Designing a minibinder against a NACHT domain-containing protein

The target is a NACHT domain-containing protein from Saccharopolyspora shandongensis, possibly just one domain of it. The binding site spans helices, strands and loops, and mixes nonpolar side chains with several arginines.

Target sequence: MLLASSRLATLTGVGGVGKTRLALRVAAHAQRSFPAGVFLAQLADLNDPGLVPQVVAIAAGLRDHSDDPVAALSGYLADKQALLVLDNCEHLCDACGFLISELLQTCPQVRVLTTSRQALRIAGEQVFVVPPLSTVDPDQPMTPDDLEQYEAAKLPLALRCVR

The starting design is a helical minibinder of 89 residues: NSALESAKKIIEFIKEQVKESGDEELKELAKELEEKFKKFEENRDEETFEEFIEVAEEVLEELRENGEGDLIIFLGIALYFVKQAYKNQ

Co-folded model of the target and the binder:
Amino acid sequence: MLLASSRLATLTGVGGVGKTRLALRVAAHAQRSFPAGVFLAQLADLNDPGLVPQVVAIAAGLRDHSDDPVAALSGYLADKQALLVLDNCEHLCDACGFLISELLQTCPQVRVLTTSRQALRIAGEQVFVVPPLSTVDPDQPMTPDDLEQYEAAKLPLALRCVR
Amino acid sequence: NSALESAKKIIEFIKEQVKESGDEELKELAKELEEKFKKFEENRDEETFEEFIEVAEEVLEELRENGEGDLIIFLGIALYFVKQAYKNQ
Repeated sequence: MLLASSRLATLTGVGGVGKTRLALRVAAHAQRSFPAGVFLAQLADLNDPGLVPQVVAIAAGLRDHSDDPVAALSGYLADKQALLVLDNCEHLCDACGFLISELLQTCPQVRVLTTSRQALRIAGEQVFVVPPLSTVDPDQPMTPDDLEQYEAAKLPLALRCVR
Repeated sequence: NSALESAKKIIEFIKEQVKESGDEELKELAKELEEKFKKFEENRDEETFEEFIEVAEEVLEELRENGEGDLIIFLGIALYFVKQAYKNQ
């Protein structure tokens, strides 16, 4: 029952391998199964681990809560069926791991999908190693020469599916 | 260790999880998904790849109708891994 008991999926691999694209594509597939929403917290530019709970709370649509964003998230999500996507956890692993562990203990219908260069190494984590062979959508393979043109192109609607 | 081994484990897990479903079509589609994956794994050609993708999309839609968000997440991952394996052969 390891996969069924895994309410946390972590996509690992080197930078530029397509982890974020995979996470967003998966989130788009699942959007209708999470009535409370799919929420994206983009952590790449966050430097202070102490701010992880507040950034996630804001991504979940909470106002900037006072003194305890972990408690605010837990209270808000306790009866909600939602998917949290935490993108680029690698430099914030301990803070992300703590927050996720708290939410999974208190919010039984919440699921978490993360991207990180390494596993968070917390209980219930199911790790999937994303192959390092493509930086683009596998349905539309691109050569390395296509990569400059790709930077101007937006990823598919996956970012628009997250609210 | 490989993307296809991960996809295989996910597909087997989905088949096992839907055994208790009241949705007979979902149970049959999950069996077909595993069958088409094995044919792709053996043959590695466009025909078996496209047959796998077609069934995978049917399973995704049936999982959505059943509210199986966990299984949709896992199937989405498996689908990506099979597409990567096909692209890179």

The binder's fourth helix lies across target L11, L22, V26, F34 and F128. Its first helix meets target L3, A4 and F128, and its third meets target H29 and R32. Every structure and verdict here comes from computed predictions of the interface, with no affinity measured. Each round mutates the running best, and its mutations carry forward only if the result scores higher. Mutated positions always belong to the binder.

1. Problem: This round changes A to V at position 3, F to L at 13, L to H at 60 and I to Y at 73. On the target, A3 grazes P131, F13 rests on L3 and A4, L60 meets H29, and I73 sits against V26, F34 and L83. How does the design fare? Solution: It scores far below the start and cannot be placed reliably on the target. Tyrosine may be too bulky for the nonpolar patch around binder position 73, though any of these mutations could contribute.

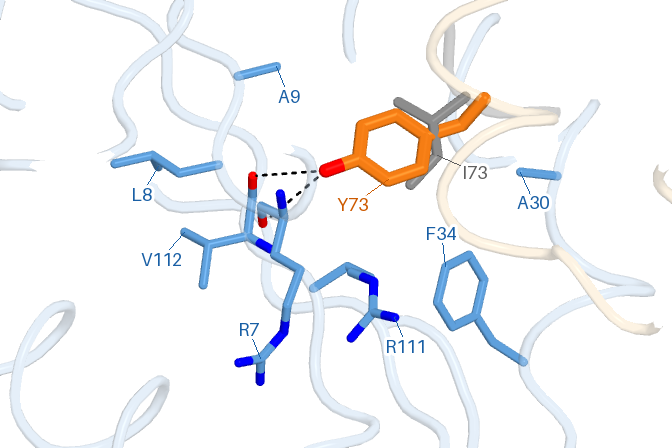
I to Y at position 73, with the old side chain gray, the new one orange, and target residues including A9, F34 and R111 blue. Throughout, dashed lines are the polar contacts of just the one model drawn; some don't hold up in repeat predictions, and the text doesn't count them.

2. Problem: Binder R64 hydrogen bonds to the target's H29 backbone, and binder I72 lies against target H29 and A30. What follows from R to H at position 64 and I to H at 72, with Q to W at 17 and K to I at 87, where there is no lasting contact? Solution: The design is predicted to bind far worse. No dependable pose emerges, so contacts cannot tell us why.

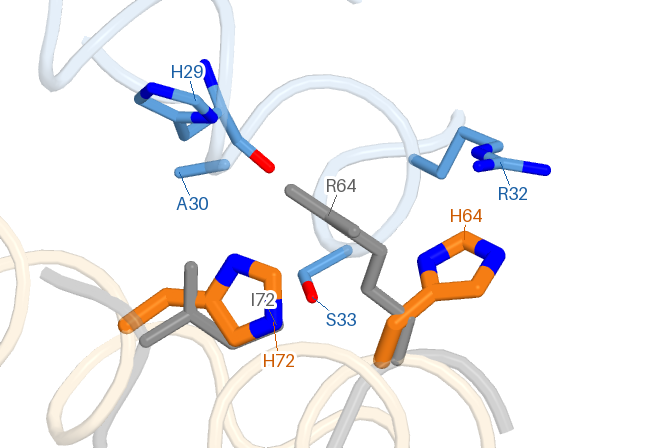
I to H at position 72 and R to H at 64, beside target H29, A30, R32 and S33.

3. Problem: Take Q to Y at position 17, I to T at 73 and Y to M at 80. Q17 has no regular partner, I73 covers the patch around target F34, and Y80 touches target L22. Does this help? Solution: The modelled interface deteriorates sharply, leaving the pose uncertain. Threonine, like tyrosine earlier, may suit that nonpolar patch poorly, but neither is tested alone.

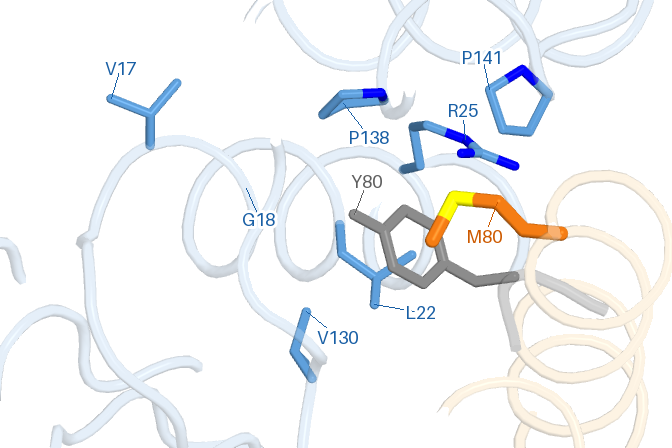
Y to M at position 80, near target G18, L22 and R25.

4. Problem: Consider R to I at position 64, G to P at 67 and F to M at 81. R64 bonds to target H29, the loop residue G67 brushes target Q81, and binder F81 covers target F128, V130 and P131. What happens? Solution: The variant is far inferior by the score. The binder shifts: I64 leans on target R32 without the hydrogen bond, P67 makes no lasting contact, and M81 loses target F128. The missing bond or a stiffened loop may be responsible.

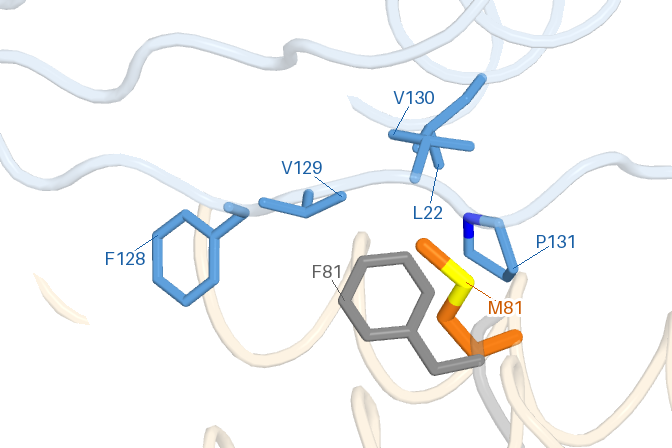
F to M at position 81, with target F128, V130 and P131.

5. Problem: Q84, on the binder's fourth helix, has no consistent target partner. What does Q to M at position 84 do? Solution: The design is predicted to bind better and becomes the running best. M84 settles against target L133, so a flexible nonpolar side chain probably extends the interface onto this loop.

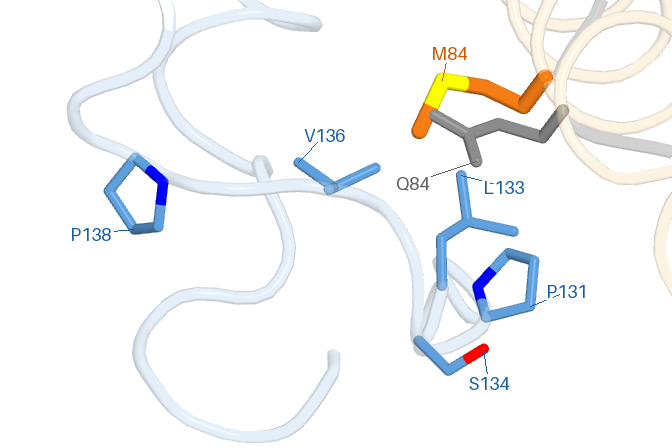
Q to M at position 84, near target P131, L133 and V136.

6. Problem: In the first helix, F13 rests on target L3 and A4. How does F to M at position 13 compare? Solution: It scores below the running best. M13 keeps target L3 but loses A4, while binder Q17 also reaches L3. The broad ring likely covers this loop more fully.

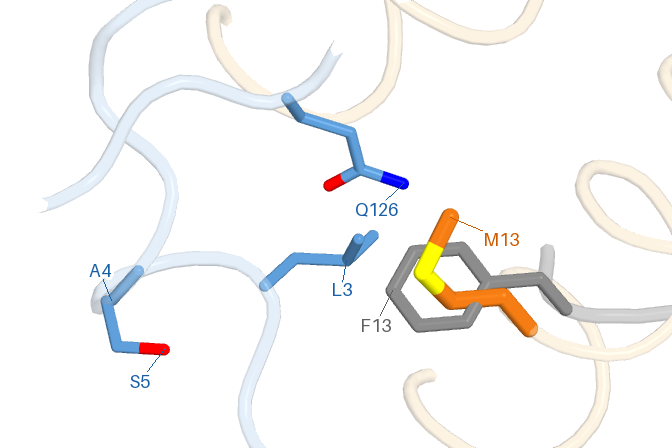
F to M at position 13, beside target L3, A4 and S5.

7. Problem: The mutations are K to R at position 9, D to N at 70, L to A at 79 and Y to A at 80. On the target, K9 touches M1, D70 forms a salt bridge with R111, L79 skims H29, and Y80 meets R21, L22 and R25. Which way does the score move? Solution: It falls far below the running best. In a shifted pose, R9 and A79 disengage and A80 retains only target L22. N70 hydrogen bonds to target R111 and the L3 backbone, which may not make up for the lost charge pairing.

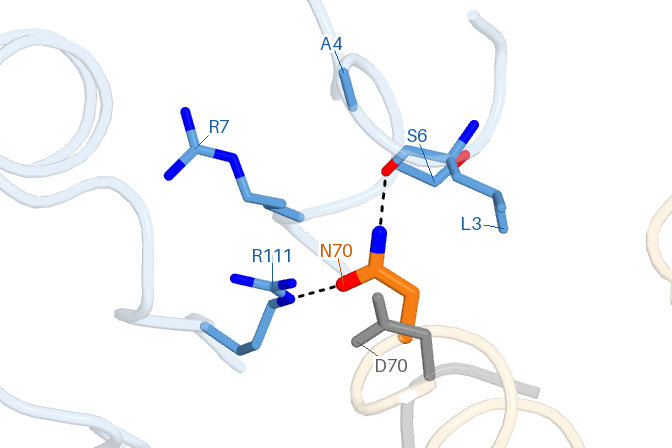
D to N at position 70, among target L3, R7 and R111.

8. Problem: Binder Y80 lies along target R21, L22 and R25, binder F81 meets target V130 and P131, and K87 is unengaged. What about Y to I at position 80, F to V at 81 and K to M at 87? Solution: Predicted binding is much worse. I80 keeps target L22 and R25, V81 loses its partners, and M87 only grazes target V136. Valine may be too short to reach the target from position 81.

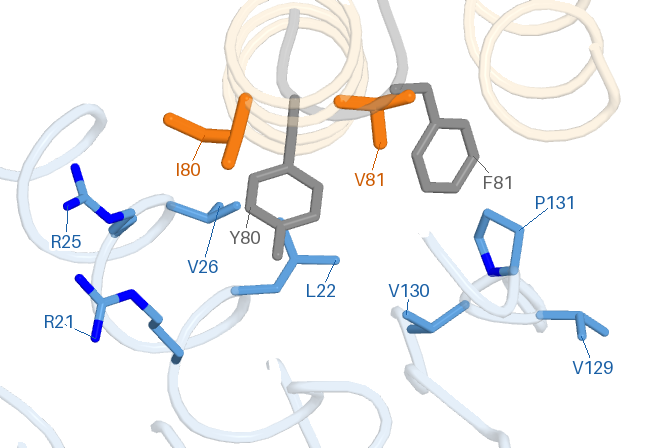
Y to I at position 80 and F to V at 81, with target L22, R25, V130 and P131.

9. Problem: Try R to P at position 64, F to L at 81 and N to Y at 88. R64 bonds to target H29, F81 meets target V130 and P131, and N88 brushes target L133. Is this a gain or a loss? Solution: The modelled interface deteriorates greatly. The pose moves, and although Y88 rests on target L133, P64 and L81 make only glancing contact. Proline, which lacks a backbone amide hydrogen, plausibly disturbs the third helix.

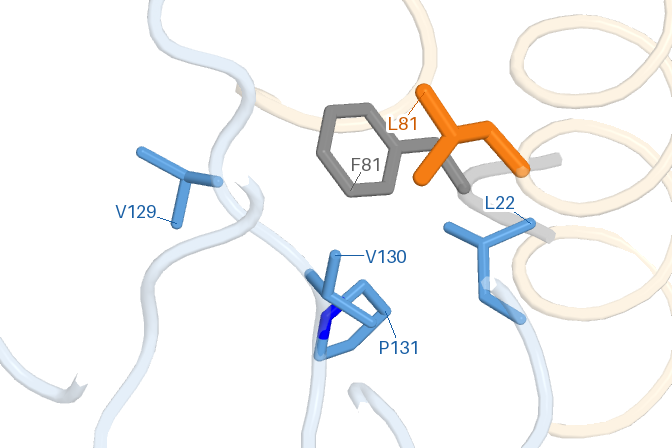
F to L at position 81, near target V129, V130 and P131.

10. Problem: The fourth helix receives G to L at position 69, I to V at 72 and F to S at 74. On the target, G69 skims S33 and F34, I72 meets H29 and A30, and F74 rests on F128. What is the result? Solution: The design is superior by the score, and all three mutations carry forward. L69 nestles among target S33, F34, Q81 and R111, while V72 keeps only target A30 and S74 scarcely reaches target F128. Filling the space beside the former glycine seems the likeliest benefit, though it is not isolated.

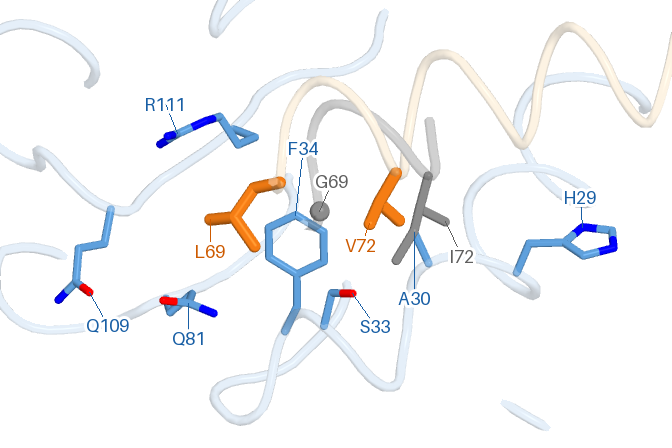
G to L at position 69 and I to V at 72, with target A30, S33, F34, Q81 and R111.

11. Problem: Binder I10 leans from the first helix onto target F128. What comes of I to T at position 10? Solution: The design is predicted to bind worse. T10 hardly reaches the ring, suggesting that this aromatic surface prefers a larger, nonpolar partner.

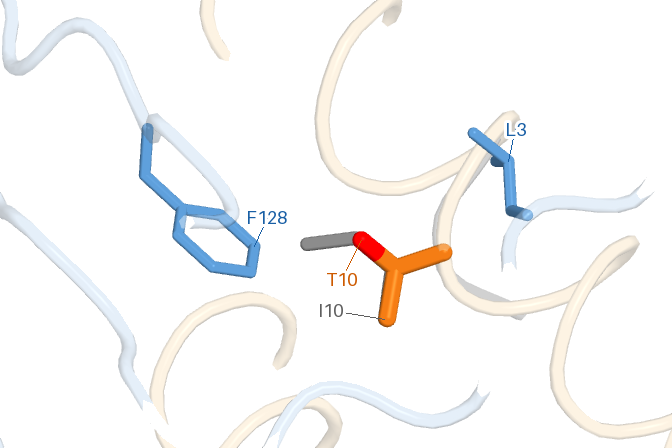
I to T at position 10, beside target L3 and F128.

12. Problem: Now come E to D at position 61, R to P at 64 and D to S at 70. On the target, E61 pairs with R32, R64 touches R32 and S33, and D70 bonds to S5 and pairs with R111. How does the interface respond? Solution: It deteriorates severely in the model. D61 keeps its salt bridge, but P64 disengages and S70 lands on target F128 as the binder shifts. A proline in the helix and the missing charge at 70 are both plausible causes.

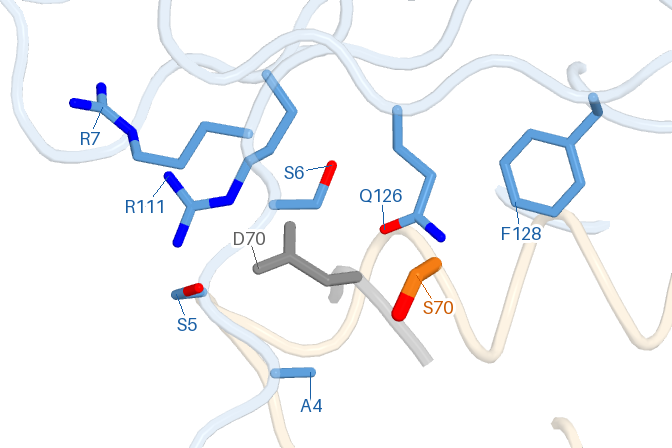
D to S at position 70, with target S5, R111 and F128.

13. Problem: I11, in the binder's first helix, makes no sustained target contact. Does I to A at position 11 matter? Solution: The variant scores far below the running best. A11 is also off the interface, yet binder I10 loses target F128 and binder L60 loses target H29. Altered packing within the binder could explain this, but the contacts do not establish it.

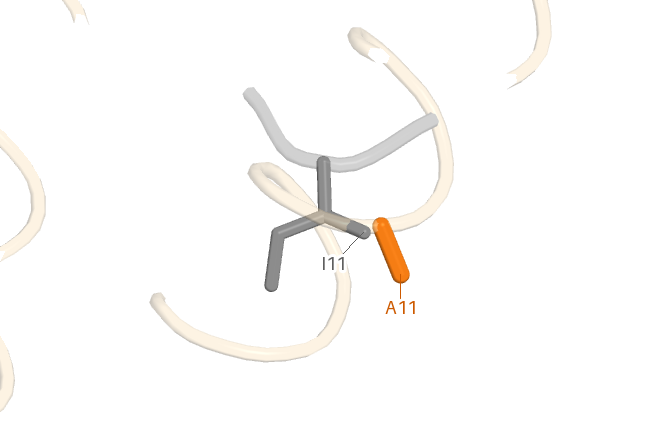
I to A at position 11, with the old binder laid onto the new pose and no target residue near enough to draw.

14. Problem: Binder L69 sits by target F34, D70 pairs with target R111, and I77 covers target L11 and F128. What do L to Q at position 69, D to S at 70 and I to M at 77 produce? Solution: The design is far inferior by the score. Q69 hydrogen bonds to target S33 and Q81, S70 does so to target S6 and R111, and M77 adds target L22 and V26. These gains apparently cannot replace the leucine's nonpolar surface and the salt bridge.

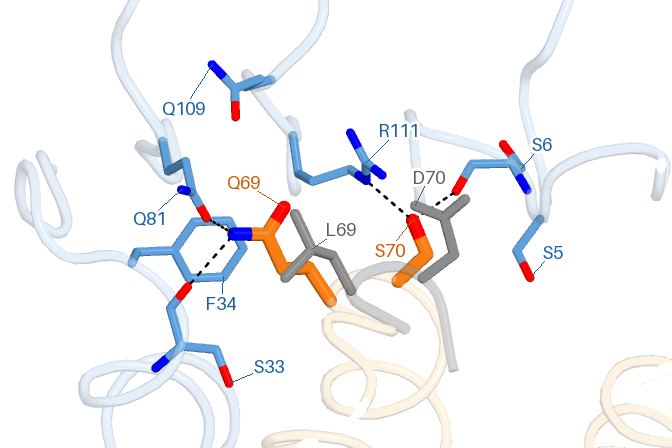
L to Q at position 69 and D to S at 70, among target S6, S33, F34, Q81 and R111.

15. Problem: Binder F81 now touches target L22, V130 and P131. What happens with F to M at position 81 alone? Solution: The score is essentially unchanged, and F81 stays. M81 keeps only target P131, so the ring appears dispensable here. This hints that the other mutations drive the loss in round 4, although the surrounding design differs.

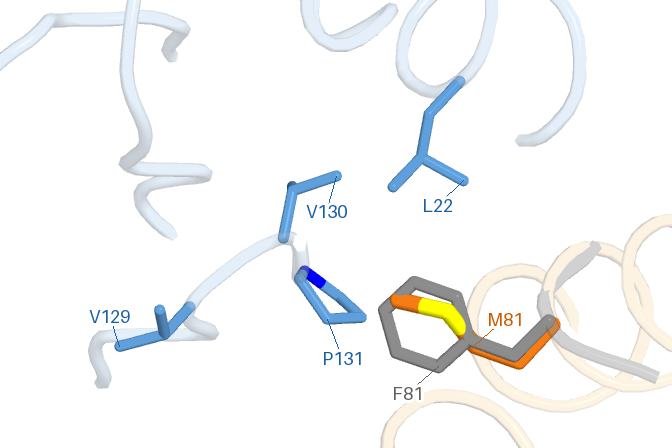
F to M at position 81, beside target L22, V130 and P131.

16. Problem: This round makes K to F at position 9, F to N at 13, L to N at 69 and K to V at 83. On the target, K9 grazes L3, F13 covers L3 to S5, L69 meets S33, F34, Q81 and R111, and K83 brushes H29. Where does it rank? Solution: It is predicted to bind far worse. F9 and V83 find no partner, N13 holds only target L3, and N69 only target F34. Small polar side chains probably cover these surfaces poorly.

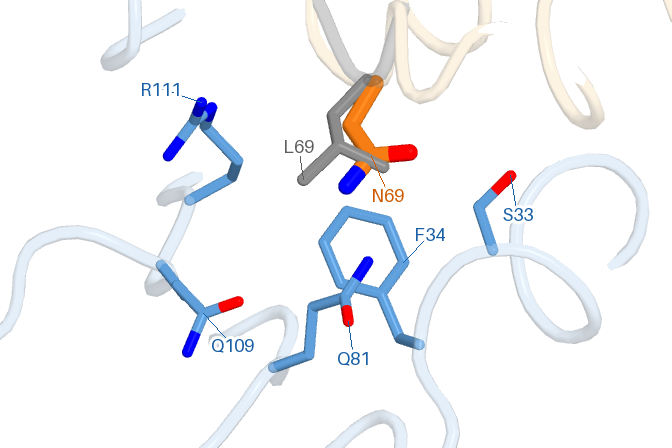
L to N at position 69, with target S33, F34, Q81 and R111.

17. Problem: Combine I to A at position 11, L to K at 60, Y to V at 80 and K to E at 83. I11 is off the interface, L60 rests on target H29, Y80 meets target R21, L22 and R25, and K83 skims target H29. What do you expect? Solution: The modelled interface improves, and all four mutations enter the running best. K60 hydrogen bonds to the backbone and side chain of target H29, and V80 fits against target L22, R25 and V26. E83 forms a salt bridge with target R25 and also bonds to H29. Reversing the charge beside an arginine likely helps, though no mutation is isolated. Why A11 is tolerated here, unlike in round 13, is unclear from the contacts.

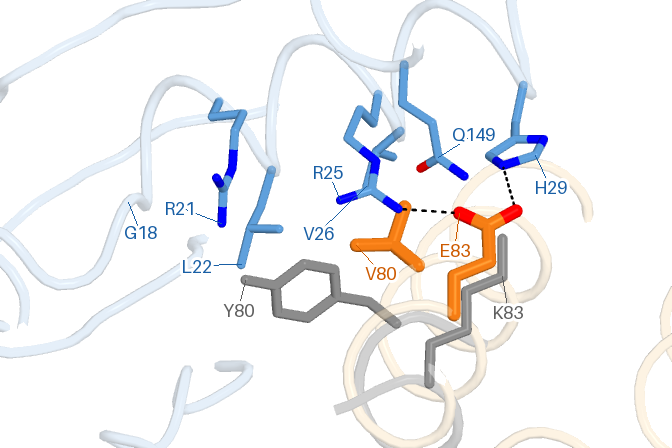
Y to V at position 80 and K to E at 83, near target L22, R25, V26 and H29.

18. Problem: Consider K to N at position 9, V to A at 80, M to E at 84 and K to E at 87. On the target, K9 touches M1, V80 meets L22, R25 and V26, and M84 meets L22, P131 and L133, while K87 has no partner. How does this compare? Solution: It scores about level with the running best and is not kept. E84 forms salt bridges with target R21 and R25, and E87 with R25. These may offset the lost nonpolar contacts, as A80 gives up target V26, E84 target L22 and P131, and N9 target M1.

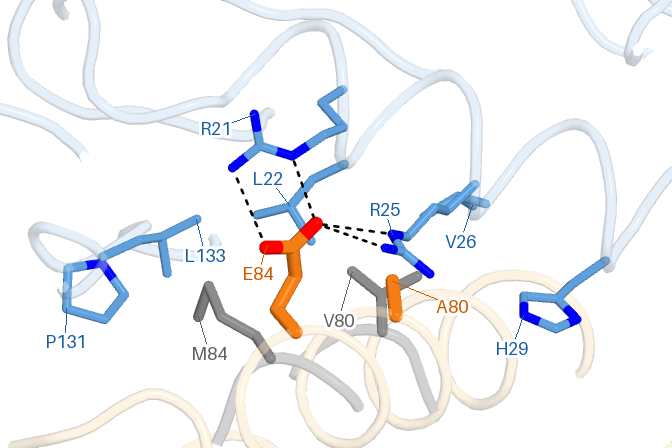
M to E at position 84 and V to A at 80, with target R21, L22, R25 and L133.

The overall best is the design from round 17, which also carries the mutations of rounds 5 and 10. It scores far above the start, and its interface is predicted with confidence.

Final sequence: NSALESAKKIAEFIKEQVKESGDEELKELAKELEEKFKKFEENRDEETFEEFIEVAEEVKEELRENGELDLVISLGIALVFVEMAYKNQ

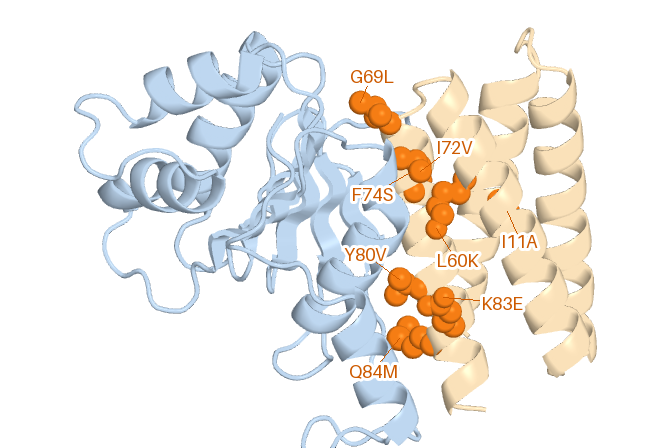
The whole final complex, with the target pale blue, the binder pale orange, and side chains that differ from the start as orange spheres.

The predictions favor a fourth helix that presents nonpolar side chains to this target: binder L69 and I73 by target F34, I77 over target L11, V26 and F128, and M84 reaching target L133. Of the gains, only M84 is tested alone. Binder position 81 accepts methionine as well as phenylalanine, and position 80 can be small, at least alongside E83. In the first helix, the models prefer isoleucine at 10 against target F128 and phenylalanine at 13 over target L3 to S5.

Around this core, the favored design pairs acids with the target's arginines, D70 with R111 and E83 with R25, and offers target H29 hydrogen bonds from K60 and E83. The predictions discourage polar replacements at binder positions 10, 13, 69 and 73, removing the charge at 70, and proline at 64, although most of that evidence comes from combined mutations. They also call for care away from the interface, where trimming position 11 is costly in one setting and tolerated in another.